The target was the mannose-specific IIB component of a phosphotransferase system (PTS) from Chloroflexota, possibly a single domain of the protein.

Target sequence: MSVMHVRMDNRLIHGQILVSWNSHYKIDHLIVTNDKVANDPLQITLLKAVTPIGAKVSVLTVEDCVKYCLSPEAEKENIFVIAKMPEDGLELVERGLSIPVLNLGNQAFVRNSKKLSNTVFLTEDGVKALKKIHEKGIKITCRMMPTDAEGEFWPTIEKTFPEWTK

Its site combined the chain's N-terminus with nearby loops and helices, offering nonpolar patches, charged side chains and exposed backbone. The binder was a 119-residue nanobody, with binding loops CDR1, CDR2 and CDR3 on a supporting framework.

Starting nanobody: QVQLQESGGGLVQSGGSLRLSCAASRNISILLFMGWYRQAPGNQRELVASIINSGYTAYVDSVKGRFTISRDIAENTVYLQMNSLNPEDTAVYYCKGNRTRKGRYLRYWGKGTQVTVSS

Structure prediction before any mutation:
Amino acid sequence: MSVMHVRMDNRLIHGQILVSWNSHYKIDHLIVTNDKVANDPLQITLLKAVTPIGAKVSVLTVEDCVKYCLSPEAEKENIFVIAKMPEDGLELVERGLSIPVLNLGNQAFVRNSKKLSNTVFLTEDGVKALKKIHEKGIKITCRMMPTDAEGEFWPTIEKTFPEWTK
Amino acid sequence: QVQLQESGGGLVQSGGSLRLSCAASRNISILLFMGWYRQAPGNQRELVASIINSGYTAYVDSVKGRFTISRDIAENTVYLQMNSLNPEDTAVYYCKGNRTRKGRYLRYWGKGTQVTVSS
Repeated sequence: MSVMHVRMDNRLIHGQILVSWNSHYKIDHLIVTNDKVANDPLQITLLKAVTPIGAKVSVLTVEDCVKYCLSPEAEKENIFVIAKMPEDGLELVERGLSIPVLNLGNQAFVRNSKKLSNTVFLTEDGVKALKKIHEKGIKITCRMMPTDAEGEFWPTIEKTFPEWTK
Repeated sequence: QVQLQESGGGLVQSGGSLRLSCAASRNISILLFMGWYRQAPGNQRELVASIINSGYTAYVDSVKGRFTISRDIAENTVYLQMNSLNPEDTAVYYCKGNRTRKGRYLRYWGKGTQVTVSS
């Protein structure tokens, strides 16, 4: 398996962030994964058109993303995965994607979300998904840029939302 | 540079067990991902089981419940315990390790060990 990075970012592709990560990694293949996005031809066309790096771009359901990442074809690629939300990150892992780190990126405010940081708002379902990821021994980082701190962020999440982590 | 060497392959009867070992030339803690792969004649090499640096393991459906991946950090070794073997498990088994260094994704493969399951 050749997945270098998994980022959960509800904006999916944000040009300046992605260019910075591409300078840090040599990205051969960018995979955007979320079931609703993968079934929306207009979003697929837009995402492919706005990607600011020279990598191949795929927009896949979570199931198809895992199937591809586990395939022989994927073994020769430097793969960077962008999931939309924490629930997608959990599903990637539950379907068999063995990645040691998941990066919690931008999560915009939605109804019934609470603030973790200026750029990250989480729902109860999102926090419960992150708890399950943590319980599998997978590190959760909170990095916008490759130079940001790589430390485990779960203790901060747990402290911020004790009512949602029991 | 990391060198990987598999051992423990051989001929075994259907229903039998084997334990494969993958010895690393350096401390395996620098490998964020290690996996066992297999290649039957005429097929592509496929992932069978994986372990990440935290100890979290994953398996493909065809081996789940029969195979167990584990590691011994002190011995720099990753294992594949294979139980309830059947002829469909006949393949060359390969060990792989991955790391990222200075933005580069580095892949280390062993040379493989043959497993043959007779009926």

Residues are numbered sequentially along each chain, not by an antibody scheme. All structures here were modeled, so every effect on binding is a prediction rather than a measurement. Each trial made substitutions in the nanobody and was compared with the parent sequence, the best design up to that point.

The first trial, R107T, replaced a CDR3 arginine that hydrogen-bonded to target S2 and N78 and to the backbone of target E75 and E77. Predicted binding was much weaker, and the variant could not be placed reliably on the target. Threonine probably lacked the reach and the multiple hydrogen-bond donors that this network required.

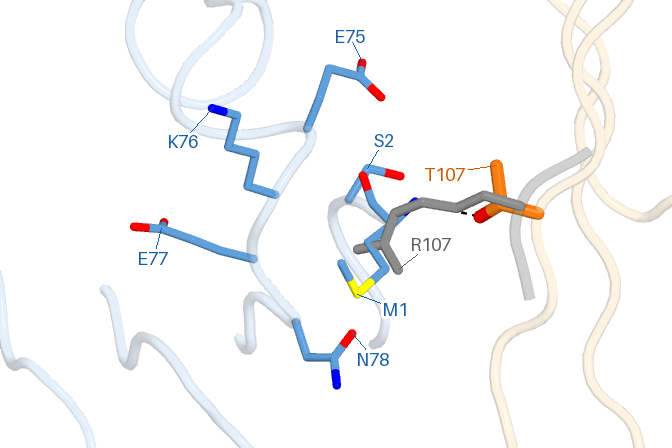
R107T is shown near target S2, E75, E77 and N78, with the old side chain gray, the new one orange and target residues blue. Here and below, any dashes link polar atoms that lie close in one sampled model; the text follows the consensus of the predictions, so the two can differ.

G103W added a large ring to CDR3, where glycine had only grazed target H24 and Y25. The variant was inferior by the score. Although tryptophan packed against target H24, that contact may not have repaid the loss of glycine's backbone freedom.

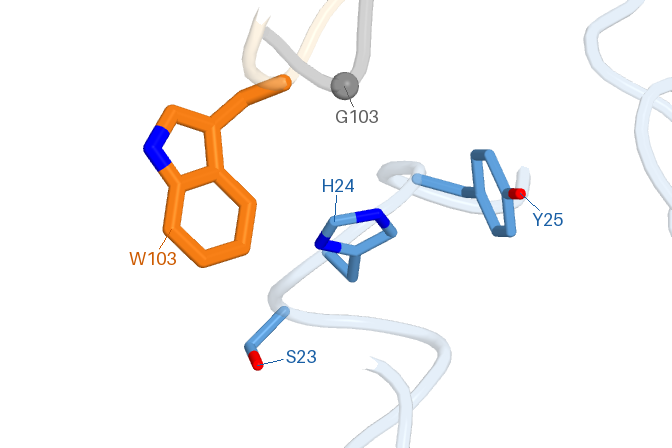
G103W is shown beside target S23, H24 and Y25.

In CDR1, F33V shortened a side chain that rested against target M1 and S98. Predicted binding was stronger, and this became the parent sequence. Valine packed on target P100 instead, suggesting that a compact nonpolar group fitted here more easily than a ring.

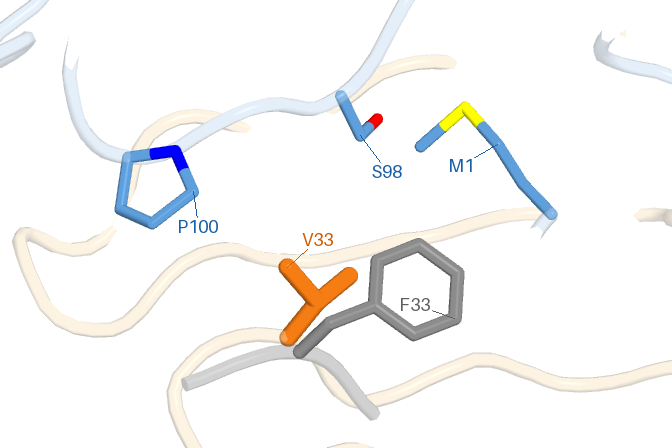
F33V is shown with target M1, S98 and P100.

S50L exchanged a CDR2 serine, hydrogen-bonded to target S98, for leucine. The result was far inferior by the score, with no dependable binding arrangement. Either the missing hydroxyl or the added bulk could have been responsible.

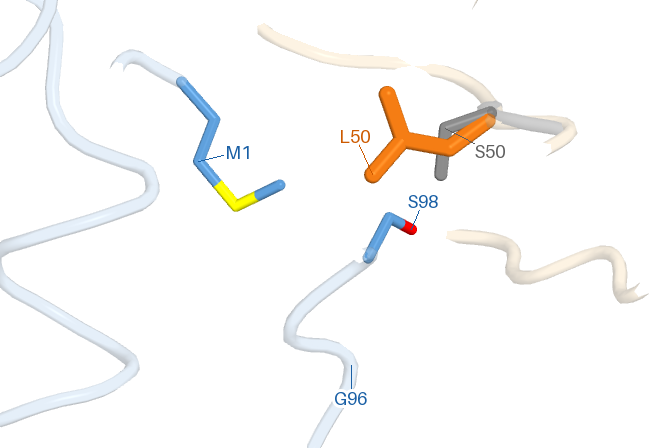
S50L is overlaid on the parent's pose near target M1, G96 and S98.

S50A removed the same hydrogen bond to target S98 without adding bulk. Predicted binding was again much weaker. Alanine made only glancing contact with that residue, so the two trials together pointed to the hydroxyl itself as important.

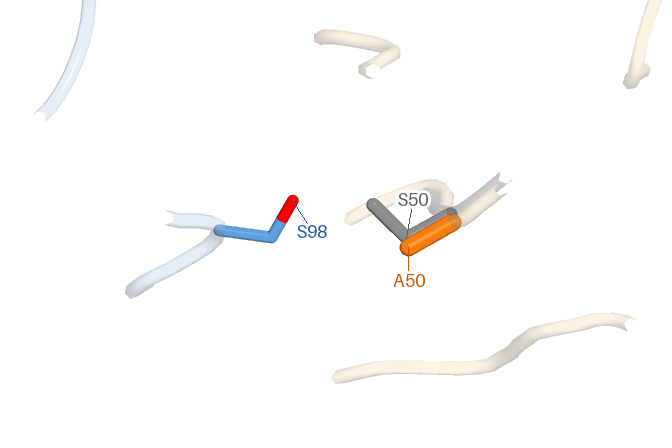
S50A is shown opposite target S98.

Y105L altered a CDR3 tyrosine that hydrogen-bonded to the backbone of target M1 and packed on target S2 and M4. It proved superior by the score and was carried forward. Leucine gave up the hydrogen bond but kept both packing contacts, while framework L47 gained contact with target L70. Nonpolar fit apparently mattered more here than the hydroxyl.

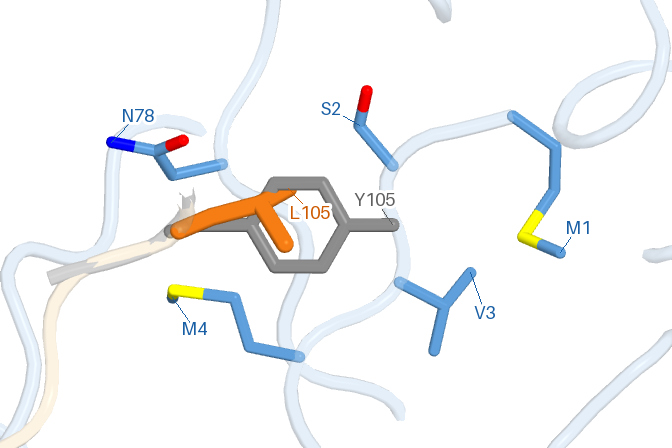
Y105L is shown along target M1, S2, V3 and M4.

Next came S50D+Y56L+T100N+L105R. In the parent sequence, S50 bonded to target S98, Y56 in CDR2 lay against target V93 and K136, T100 in CDR3 brushed target Y25, and L105 packed on target S2 and M4. Predicted binding was far weaker, and modeling gave no trustworthy complex. Losing S50 and putting a charge at a packing position were both plausible causes, but the trial could not separate them.

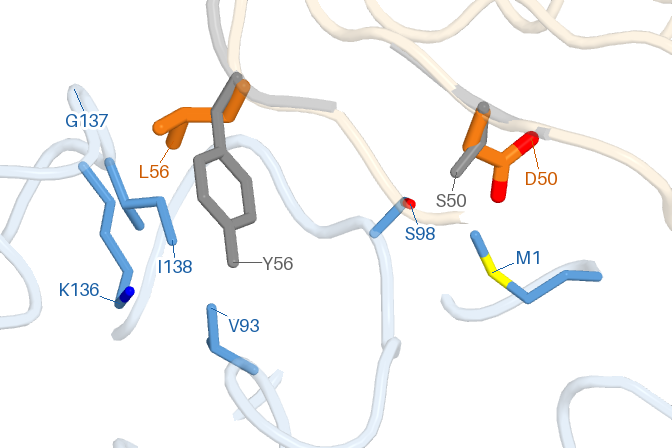
Y56L and S50D are overlaid on the parent's pose near target V93, S98 and K136.

L32S put a small polar residue in CDR1, where leucine packed on target P100. Stronger predicted binding made this the new parent sequence. Serine scarcely reached the proline, and the nanobody's V33 lost its packing there too, so the contacts did not explain the gain.

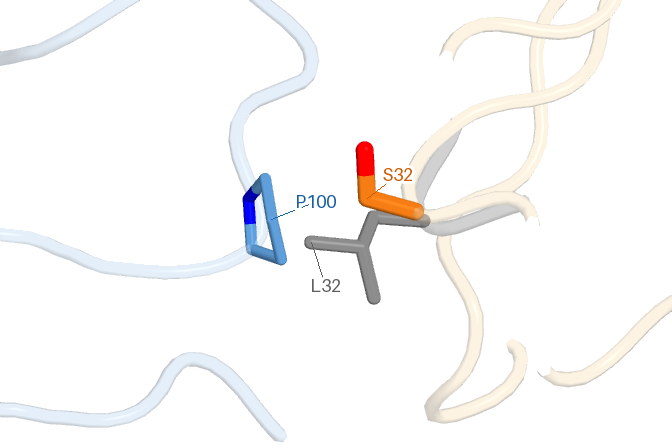
L32S is shown next to target P100.

T100V swapped a hydroxyl for a methyl group on a residue that lightly touched target Y25. Predicted binding was essentially unchanged, and the parent sequence stayed. Valine only skimmed target M4 and Y25, consistent with a position at the edge of the interface.

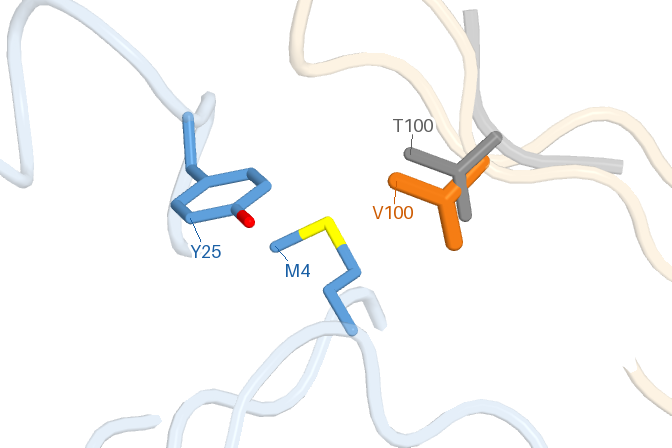
T100V is shown near target M4 and Y25.

Y56Q+A58N+T100M+K102T changed CDR2 and CDR3 together. Y56 had packed on target V93 and K136, and A58 on target G96, while T100 and K102 had grazed target Y25 and H24, respectively. The variant was level with the parent sequence by the score and was not kept. Q56 retained target K136 but lost V93, whereas N58 added a hydrogen bond to target S98. M100 packed on target M4 and Y25, and T102 remained marginal. Gains and losses may have canceled.

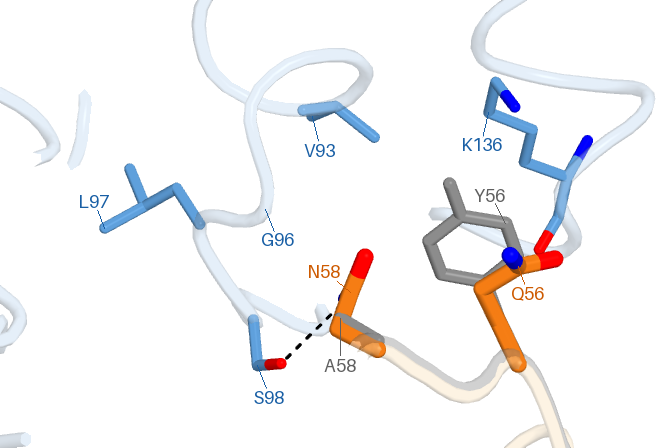
A58N and Y56Q are shown among target V93, G96, S98 and K136.

S32D+S50A+Y56I+G103I involved S50's bond to target S98 and Y56's packing on target V93 and K136. It also changed the faint contacts of S32 with target P100 and of G103 with target M4, H24 and Y25. By the score it was far inferior, and no convincing pose emerged. S50A had been very costly alone and could have accounted for this, leaving the other substitutions hard to judge.

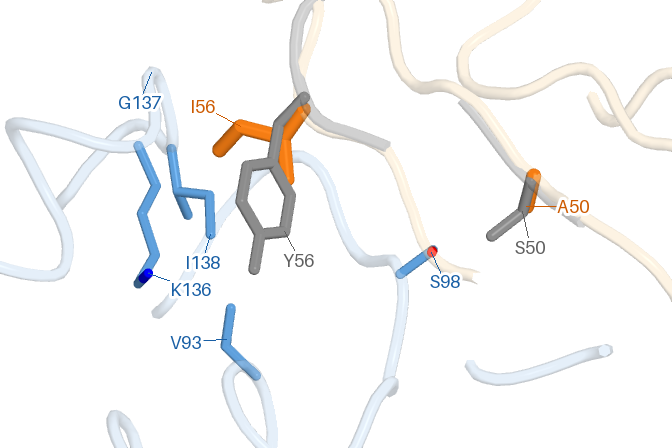
Y56I and S50A are overlaid on the parent's pose near target V93, S98 and K136.

In V33T+Y56E+K96I+G103S, the outgoing CDR3 lysine formed a salt bridge with target E75 and a hydrogen bond to the backbone of target M1. V33 by then packed on target S98, while Y56 and G103 made the contacts just described. Predicted binding was much weaker, with the placement left uncertain. Isoleucine could not form a salt bridge, a likely cost, though making positions 33 and 56 more polar may also have contributed.

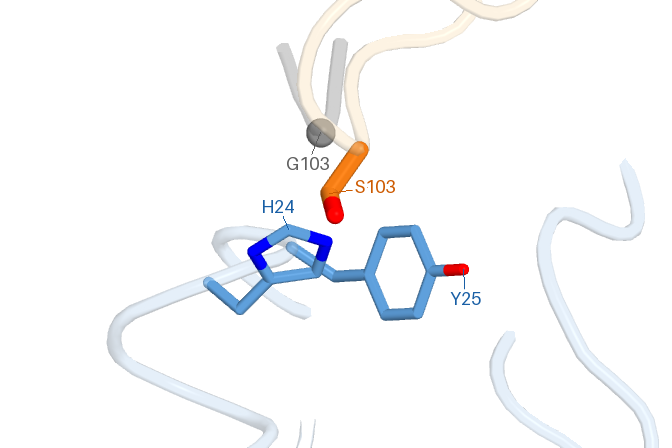
G103S is overlaid on the parent's pose beside target H24 and Y25.

L106Y changed a CDR3 residue that had no consistent contact with the target. Predicted binding stayed about the same, as did the parent sequence. Tyrosine found no lasting partner either, which probably explained the tolerance.

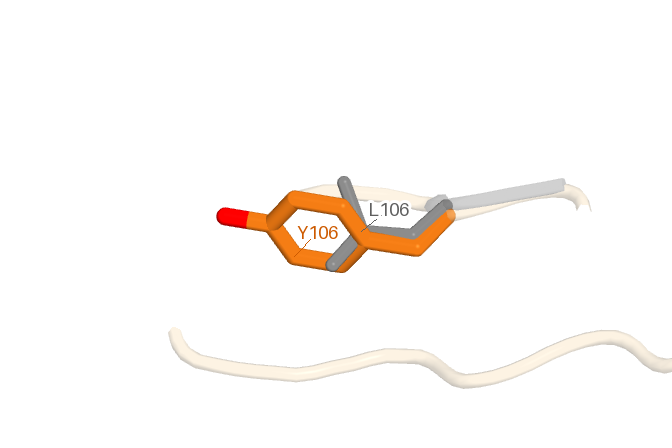
L106Y is shown with no target residue close enough to draw.

Y56F+T57A+A58Q+T100V revisited Y56, against target V93 and K136, and A58, against target G96. T57 had no regular partner, and T100 just touched target Y25. The combination was superior by the score and became the parent sequence. F56 extended its packing to target I138, and Q58 kept target G96 while hydrogen-bonding to the backbone of target V93 and L97. A57 stayed clear of the target, and V100 remained peripheral. Elsewhere, G103 gained a backbone-to-backbone hydrogen bond with target K26, and L47 lost target L70. Since T100V had been neutral alone, the CDR2 changes were the likelier source of the gain, though none was isolated.

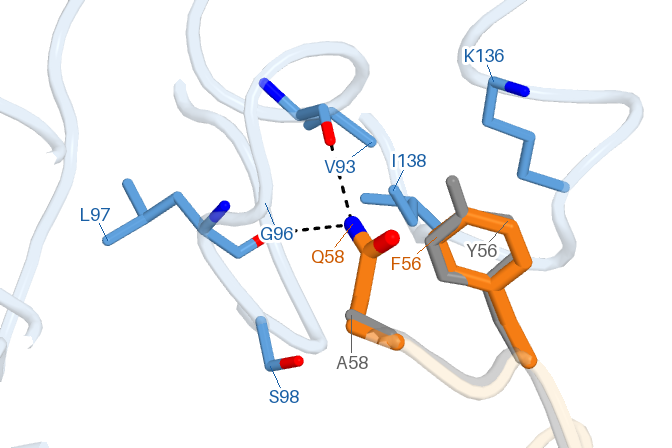
Y56F and A58Q are shown with target V93, G96, L97, K136 and I138.

S32E+S50L+G103K+R107K altered S32's light contact with target P100, S50's bond to target S98, G103's bond to target K26 and R107's network around target S2 and E75. Predicted binding was far weaker. E32, L50 and K103 packed on target P100, S98 and H24, respectively, and L47 regained target L70, but the hydrogen bonds from positions 50 and 103 disappeared. K107 held target S2 and E75 while losing E77 and N78. The added packing apparently could not replace these polar links.

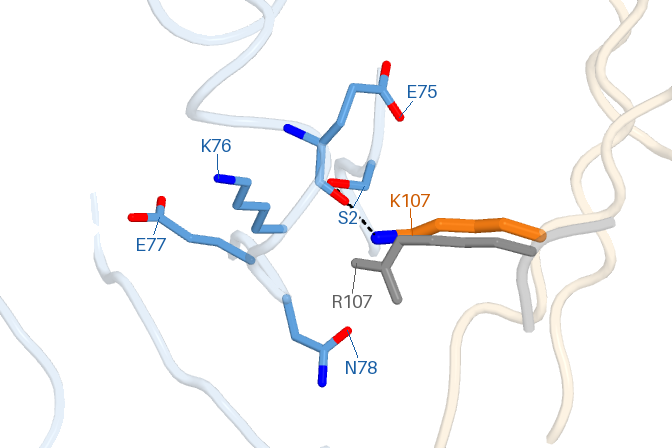
R107K is shown near target S2, E75, E77 and N78.

I52N+F56Y+N98L+L105T made three packing residues more polar: I52 in CDR2 on target S98 and P100, F56 on target V93, K136 and I138, and L105 on target S2 and M4. It also replaced N98 in CDR3, which hydrogen-bonded to the backbone of target M1. The variant was greatly inferior by the score and had no reliable pose. Several chemical matches were probably disturbed at once, so no single substitution could be blamed.

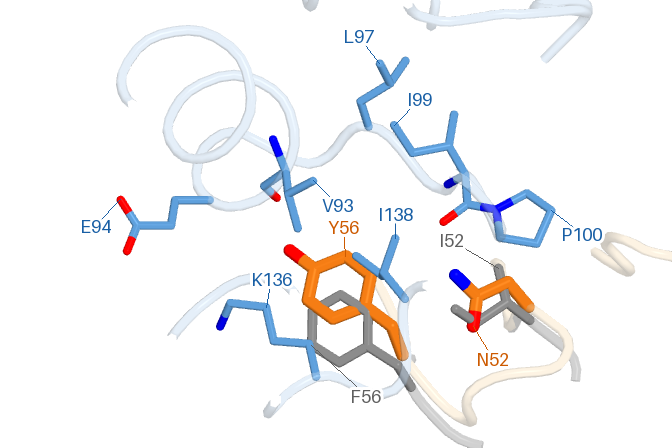
I52N and F56Y are overlaid on the parent's pose near target V93, P100, K136 and I138.

N98F changed only the asparagine bonded to the backbone of target M1. Predicted binding was weaker, and the substitution was dropped. Phenylalanine packed on that methionine, and V100 settled against target M4 and Y25, but the hydrogen bonds from N98 and G103 were both lost. Those bonds may have helped to position CDR3.

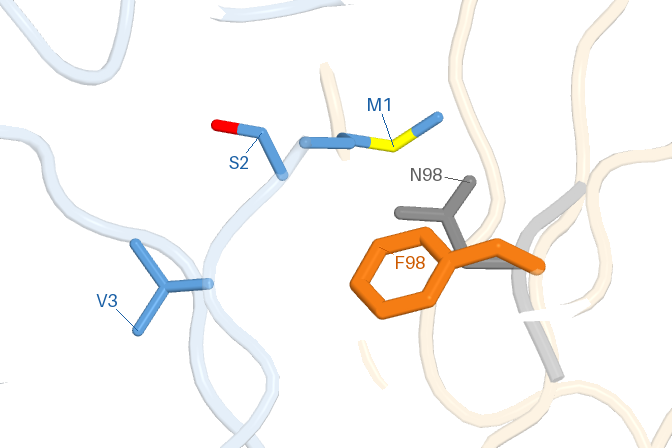
N98F is shown beside target M1, S2 and V3.

The best design overall carried L32S+F33V+Y56F+T57A+A58Q+T100V+Y105L. Its predicted binding was much stronger than that of the starting nanobody, and its interface was modeled with confidence.

Final nanobody: QVQLQESGGGLVQSGGSLRLSCAASRNISILSVMGWYRQAPGNQRELVASIINSGFAQYVDSVKGRFTISRDIAENTVYLQMNSLNPEDTAVYYCKGNRVRKGRLLRYWGKGTQVTVSS

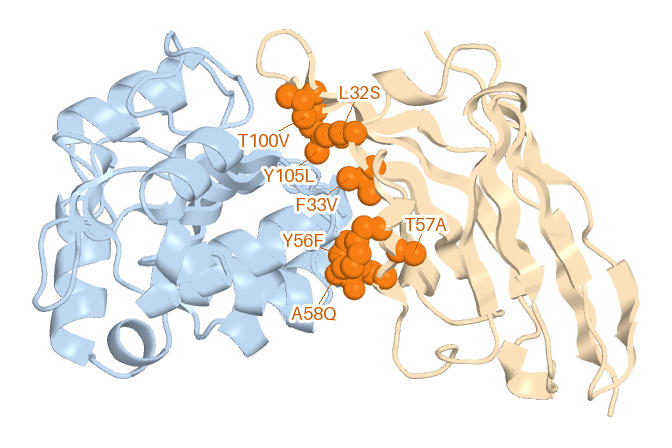
The final complex is shown with the target pale blue, the nanobody pale orange and the side chains that differ from the start as orange spheres.

The predictions favored a binder that kept its polar anchors: serine at 50 for target S98, arginine at 107 for target S2, E75, E77 and N78, and asparagine at 98 for the backbone of target M1. K96's salt bridge to target E75 also looked worth keeping, although it was never tested alone. Framework Y37 (on target M1 and E75), framework Q44 (on target P72) and CDR2's S54 (on target K136 and G137) contributed contacts but were never varied.

Around these anchors, the predictions favored modest side chains: serine at 32, valine at 33, glycine at 103 and leucine at 105. In CDR2, isoleucine at 52 and phenylalanine at 56 supplied nonpolar packing and glutamine at 58 reached the target's backbone, though the evidence for these came from combinations. Positions 100 and 106 tolerated the single substitutions tried. The changes to avoid were removing the hydroxyl at 50, shortening the side chain at 107 and placing bulky rings at 98 or 103.